Substitutions in a minibinder against a bacterial HU family protein

The starting design is an 84-residue helical minibinder that lies against its target, a bacterial HU family DNA-binding protein, through its second and third helices. All structures and binding outcomes below are computer predictions, not measurements.

Target sequence: MSKVHALKKEGRFSFADLGTFSVTERAARKGRNPATGEPIKIKASKSVRFKPAPALKEQIAKVKLKK

Starting design: SQEAEVRRLSRELLRRIDATRRRTRRRLNAGEGSADDNETEIALLEEARAVHDKYMAQLRGYPAAQLKVIRSLMQLVEMIEAAQ

A model of the two together, with the target as the first chain:
Amino acid sequence: MSKVHALKKEGRFSFADLGTFSVTERAARKGRNPATGEPIKIKASKSVRFKPAPALKEQIAKVKLKK
Amino acid sequence: SQEAEVRRLSRELLRRIDATRRRTRRRLNAGEGSADDNETEIALLEEARAVHDKYMAQLRGYPAAQLKVIRSLMQLVEMIEAAQ
Repeated sequence: MSKVHALKKEGRFSFADLGTFSVTERAARKGRNPATGEPIKIKASKSVRFKPAPALKEQIAKVKLKK
Repeated sequence: SQEAEVRRLSRELLRRIDATRRRTRRRLNAGEGSADDNETEIALLEEARAVHDKYMAQLRGYPAAQLKVIRSLMQLVEMIEAAQ
């Protein structure tokens, strides 16, 4: 079973040395057409969020300390 | 050099992300496969690009660390390609 399949089924999957990708839903909301000012509905959508693994965060911290 | 390899693999990764995203979008628009799955794959590829850009900047000057990120993201893209 692919990690893409797991993301679709479980809403997340992880790479040990990179981090975790998770599905997030953005709720439908109201907006305005910037060209006309008319109200419009913005559909619910999906996005994917990334959370870095501890190993990657530690690497970034070491870089910041040496800069 | 590792810096040259970073540039080469980064370009290849971004090219494959973009090609796979366009392919998945065409499938979504044509009603092929699951719309929910295709939307999720597109969102995953967009986040992979964002992850690449963020960490290439944060790891500037550390090409070995940059390569690790790129190779992991390449594995992700390869898995999406194989599932299509």

Binder helix 2 runs from the target's K46 and K8, across L7 and the strand residues F13, F21, V48 and F50, to the helical L56 and I60. The following loop meets target V63, and helix 3 returns past target L18 and F15 to K3 and V4. Each trial is compared with the parent, the best design at that point. Substitutions are always in the binder.

Trial 1. The Y62E/M79E variant shows improved predicted binding. In the binder's loop, E62 keeps the tyrosine's contact with target V63 and adds a salt bridge to K66. On helix 3, M79 rests against target K3, whereas E79 hydrogen-bonds to its backbone. Both acids plausibly suit this lysine-rich target, although this trial cannot divide the credit. The variant becomes the parent.

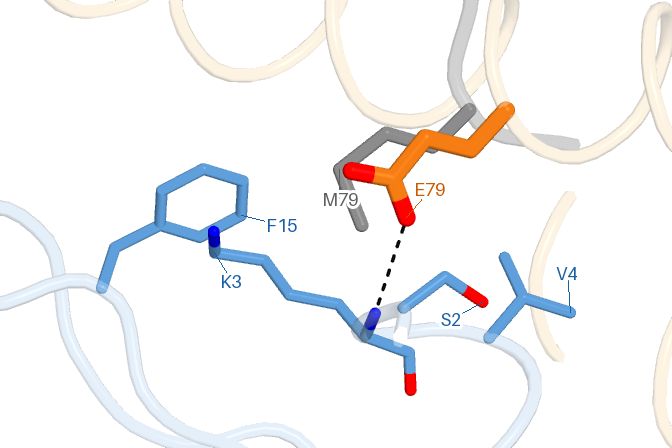
M79E beside target S2, K3, V4 and F15, with the old side chain in gray, the new one in orange and target residues in blue. These views use one predicted model apiece and draw its polar contacts as dashes; a bond that most other predictions lack is treated as absent in the text.

Trial 2. Introducing Q58I and E79H gives a decline in predicted binding. On helix 2, I58 touches target I60 just as the glutamine does. H79 loses the hydrogen bond to the target's K3 backbone and only grazes V4. That loss is the likelier cause, but neither substitution is tested alone.

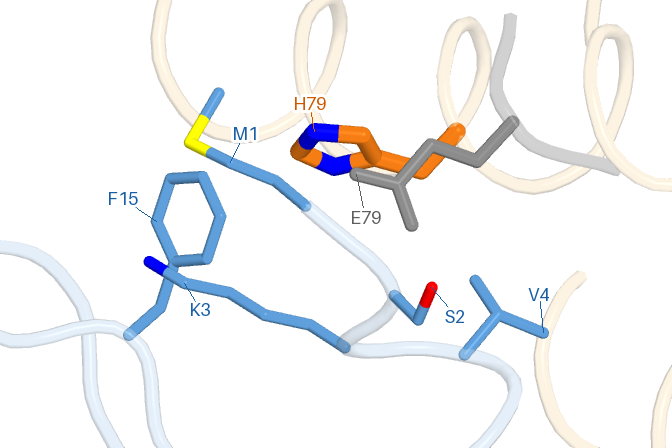
E79H with target M1, S2, K3, V4 and F15.

Trial 3. The expected effect of E47T on affinity is negligible. From the middle of helix 2, E47 lies along target F21, V48, R49 and F50 and hydrogen-bonds to the F50 backbone. The shorter threonine reaches only F21 and V48 but bonds to the V48 backbone, which may compensate here. The parent is retained.

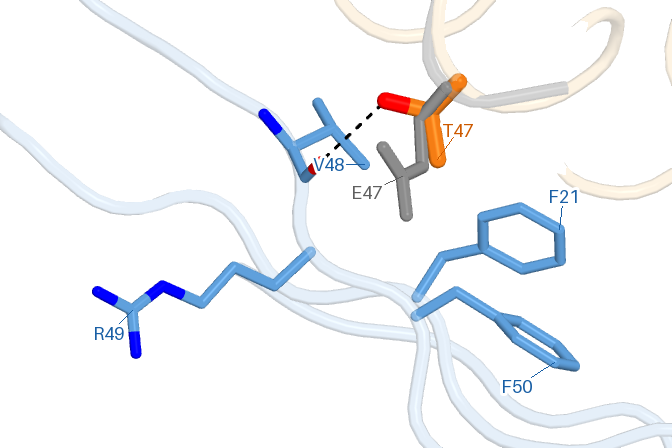
E47T with target F21, V48, R49 and F50.

Trial 4. The E79M variant shows reduced predicted binding. Methionine again leans on target K3 in place of bonding to its backbone, and binder I80 loses contact with target V4. This reversion isolates position 79 and supports a contribution from glutamate in trial 1. Its carboxylate probably suits the exposed backbone NH groups at the start of the target's first helix.

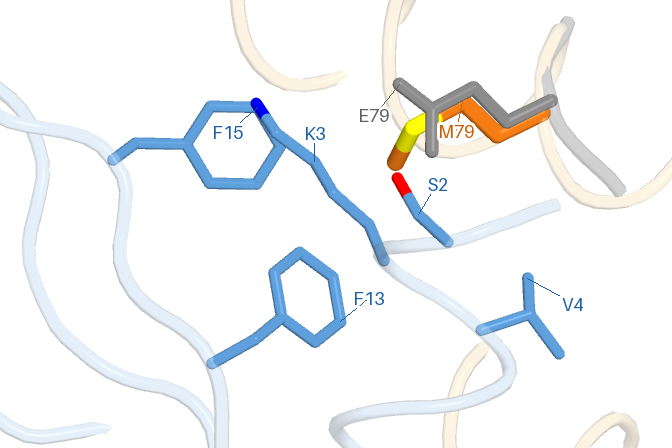
E79M with target S2, K3, V4, F13 and F15.

Trial 5. Introducing L59P produces no appreciable shift in predicted binding. Late in helix 2, leucine touches target Q59 and I60, while proline makes no persistent contact. Binder E79 meanwhile gains contacts with target S2 and V4. Either the leucine contributes little or these gains offset its loss. The substitution is not carried forward.

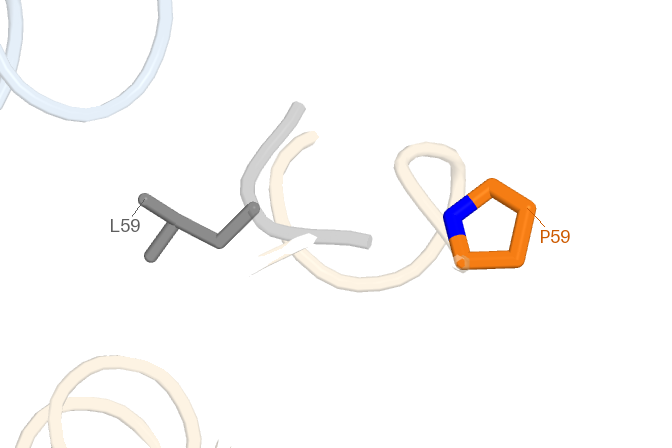
L59P, with the old binder laid onto the new pose and no target residue near enough to draw.

Trial 6. The expected effect of D36N on affinity is beneficial. Near the start of helix 2, a salt bridge to target K46 becomes a neutral hydrogen bond, and the distant binder E79 gains contact with target V4, including a bond to its backbone. An exposed salt bridge can be worth little because both charges are well hydrated, but the local contacts do not clearly explain the gain. This variant becomes the parent.

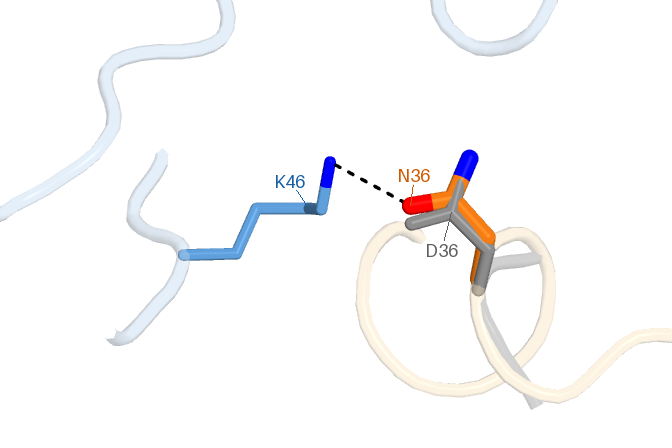
D36N with target K46.

Trial 7. The A83D variant shows essentially unchanged predicted binding. At the end of helix 3, alanine has no lasting contact with the target, and aspartate merely brushes target K8. An acid near a lysine apparently adds little without a firm interaction. The parent stands.

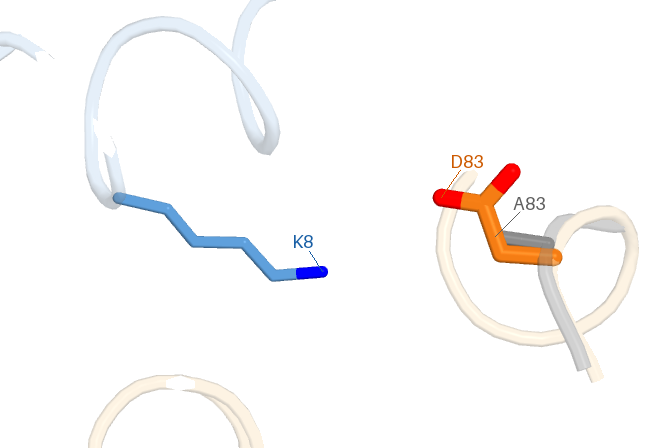
A83D with target K8.

Trial 8. Introducing E47T and S72N lowers predicted binding. T47 again gives up target R49 and F50 and bonds to the V48 backbone. On helix 3, N72 keeps the serine's contact with target F15 and adds L18, but binder L76 loses target F15 and F21. Looser packing on these aromatic rings may contribute, although the two substitutions are confounded here.

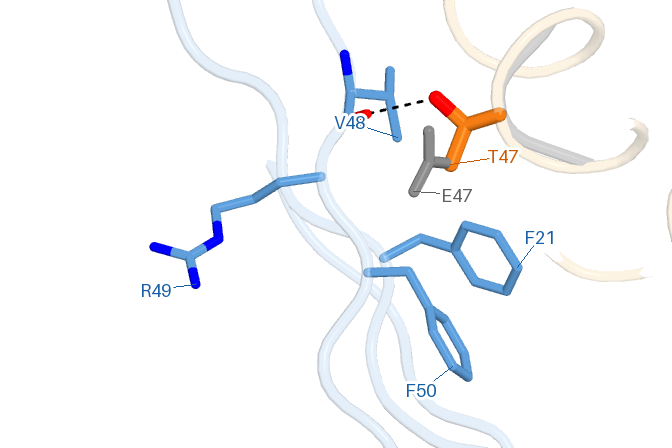
E47T, made together with S72N, beside target F21, V48, R49 and F50.

Trial 9. The expected effect of E47T alone on the present parent is detrimental. The local exchange matches trial 3, but binder L76 now loses target F21, and binder E79 loses its packing against target V4. S72N is therefore not needed to account for a decline in trial 8. This parent differs from that of trial 3 only by D36N, so tolerance of threonine seems to depend on context.

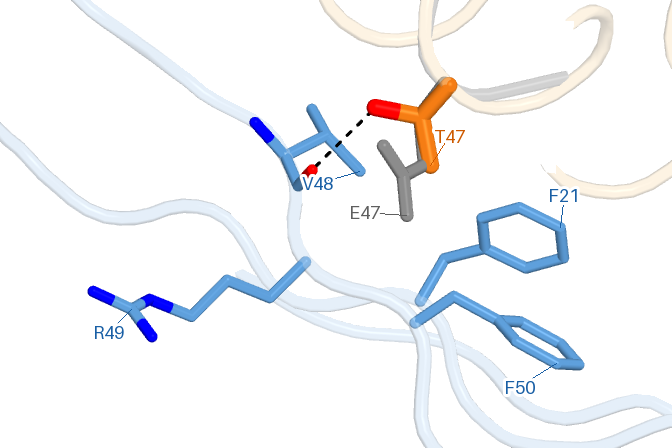
E47T as a single substitution, beside target F21, V48, R49 and F50.

Trial 10. The L76V/E79Y variant shows greatly reduced predicted binding. On helix 3, V76 still touches target F13, F15 and F21, though the smaller side chain may fill the space less well. Y79 lies against target K3 and F13, giving up the glutamate's hydrogen bonds to S2 and the K3 and V4 backbone. This loss fits trials 2 and 4, but valine's share is unknown.

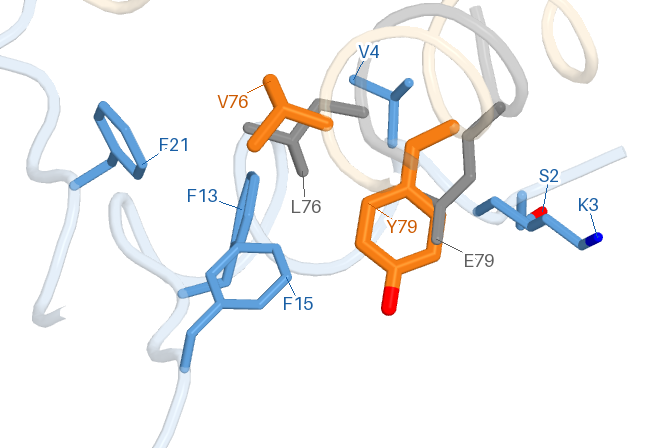
L76V and E79Y with target S2, K3, V4, F13, F15 and F21.

Trial 11. Introducing Q58D and L76D causes a large decline in predicted binding. D58 preserves the contact with target I60. D76 abandons the target's F13, F15 and F21 for a salt bridge with K3, and binder L44 also loses target F13. Position 76 is the probable cause, since a small charged residue cannot cover an aromatic patch as leucine does, but it is not isolated.

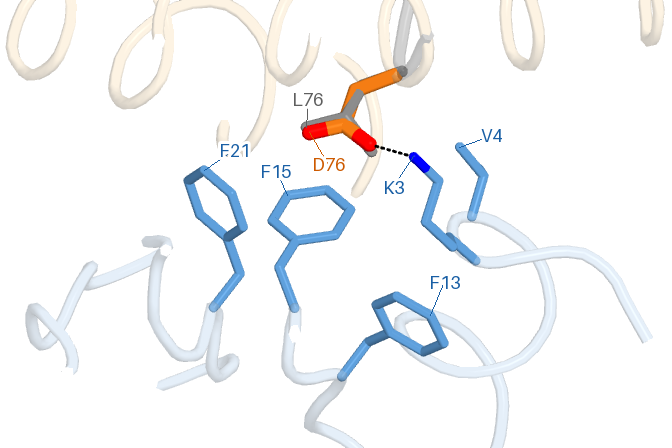
L76D with target K3, V4, F13, F15 and F21.

Trial 12. The expected effect of D37E on affinity is unfavorable. Early in helix 2, both acids rest against target K8, and the only contact lost is the remote packing of binder E79 against target V4. The contacts offer no clear reason why the longer side chain fares worse.

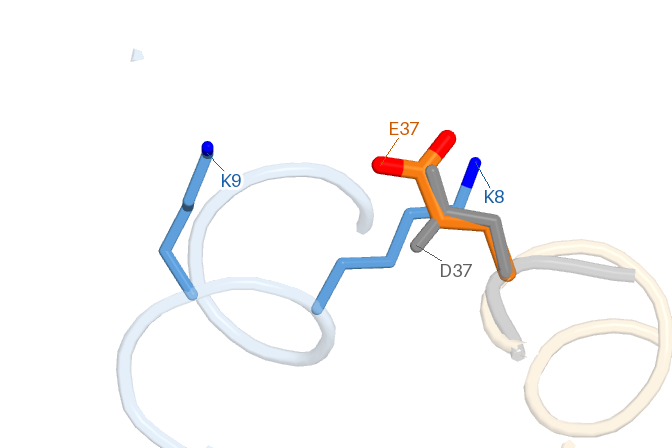
D37E with target K8 and K9.

Trial 13. The E47M variant shows weaker predicted binding. Methionine spans the same target residues as glutamate, F21, V48, R49 and F50, but lacks the hydrogen bond to the F50 backbone. As in trial 9, binder L76 loses target F21 and binder E79 its packing against target V4. Taken with the threonine results, this suggests that the position benefits from both reach and a polar tip.

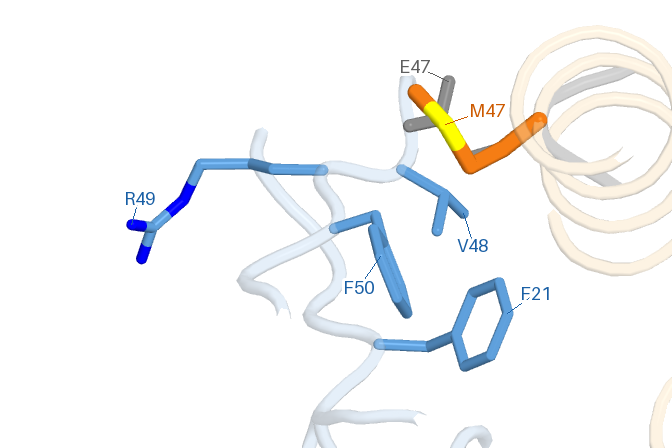
E47M with target F21, V48, R49 and F50.

Trial 14. Introducing N36Q and Q75W reduces predicted binding. Q36 touches target K46 without the asparagine's hydrogen bond. On helix 3, tryptophan settles against target K3 and F15, which Q75 only skims. The added contact may fail to repay the lost bond, or the bulky ring may itself be unfavorable.

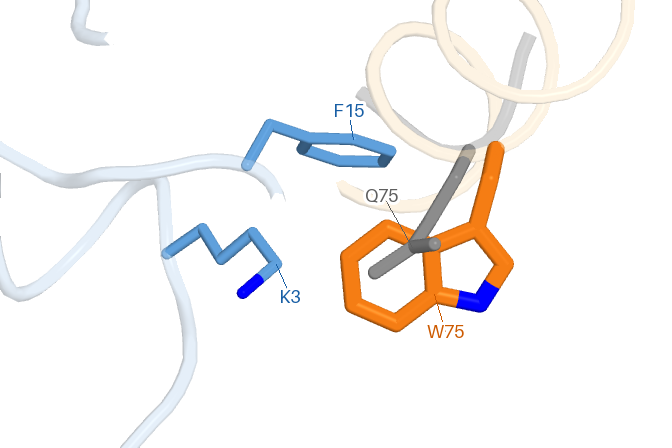
Q75W with target K3 and F15.

Trial 15. The expected effect of E39W with L44W on affinity is strongly detrimental. On helix 2, W39 loses the glutamate's faint contact with target K46. L44 sits among target L7, F13, F21 and V48, whereas W44 exchanges F13 for V23. Binder T40 also loses target L7. Tryptophan may be too large for this hydrophobic site, though W39 could share the cost.

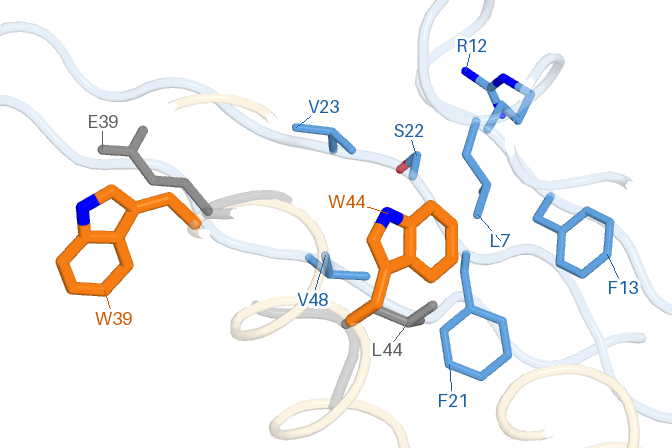
L44W and E39W with target residues including L7, F13, F21, V23 and V48.

Trial 16. The L44E/I80T variant shows reduced predicted binding. E44 retains only target L7 of the leucine's hydrophobic partners. On helix 3, T80 keeps just a marginal contact with target V4, from which binder E79 also withdraws. Both substitutions put polar groups against nonpolar surface, so either could be responsible.

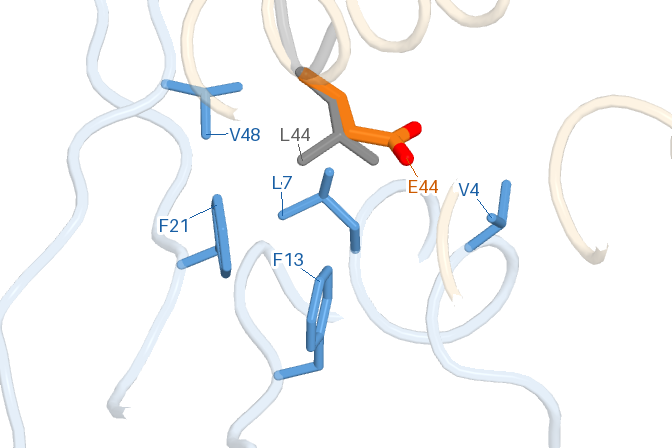
L44E with target V4, L7, F13, F21 and V48.

Trial 17. Introducing T40N produces a steep fall in predicted binding. On helix 2, threonine sits against target L7, while asparagine only glances off L7, V23, K46 and V48. The neighboring binder E41 loses its salt bridge to target K8, although binder D37 gains one. Threonine's branched, methyl-bearing side chain probably fits this largely nonpolar site better than an amide.

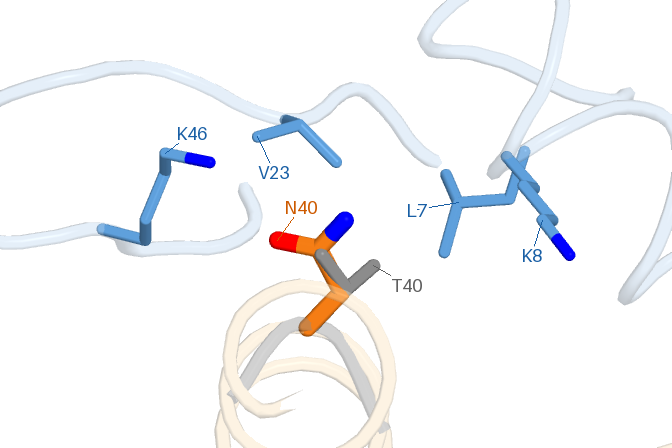
T40N with target L7, K8, V23 and K46.

The best design overall is that of trial 6, carrying D36N, Y62E and M79E. Its predicted binding is far better than that of the starting design, and its interface is modelled with confidence.

Final design: SQEAEVRRLSRELLRRIDATRRRTRRRLNAGEGSANDNETEIALLEEARAVHDKYMAQLRGEPAAQLKVIRSLMQLVEEIEAAQ

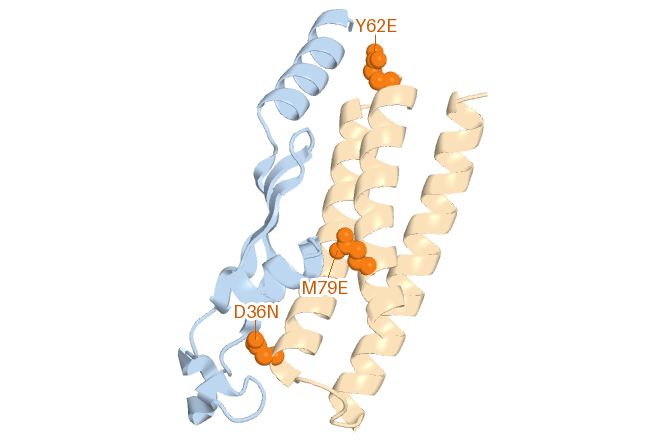
The final complex, with the target in pale blue, the binder in pale orange and side chains that differ from the start as orange spheres.

The predictions favor a hydrophobic center with well-placed polar groups around it. Binder L44 and L76 cover the target's L7, F13, F15, F21 and V48, with T40 against target L7 and I80 against target V4. Leucine appears to suit 44 and 76, although every replacement there accompanies a second substitution. Binder V51 and Y55 extend the nonpolar contact over target F50, L56 and I60 but are untested.

Among polar positions, the predictions favor glutamate at 79 for the backbone of target K3 and V4, and glutamate at 47 for the backbone of target F50. They prefer asparagine at 36, facing target K46, and aspartate over glutamate at 37, facing target K8. Binder E41 and E62 form salt bridges to target K8 and K66, with unresolved individual value, while 59 and 83 tolerate the changes tried. The predictions argue against charge or great bulk in the hydrophobic center, asparagine at 40, and exchanging backbone hydrogen bonds for nonpolar contact alone.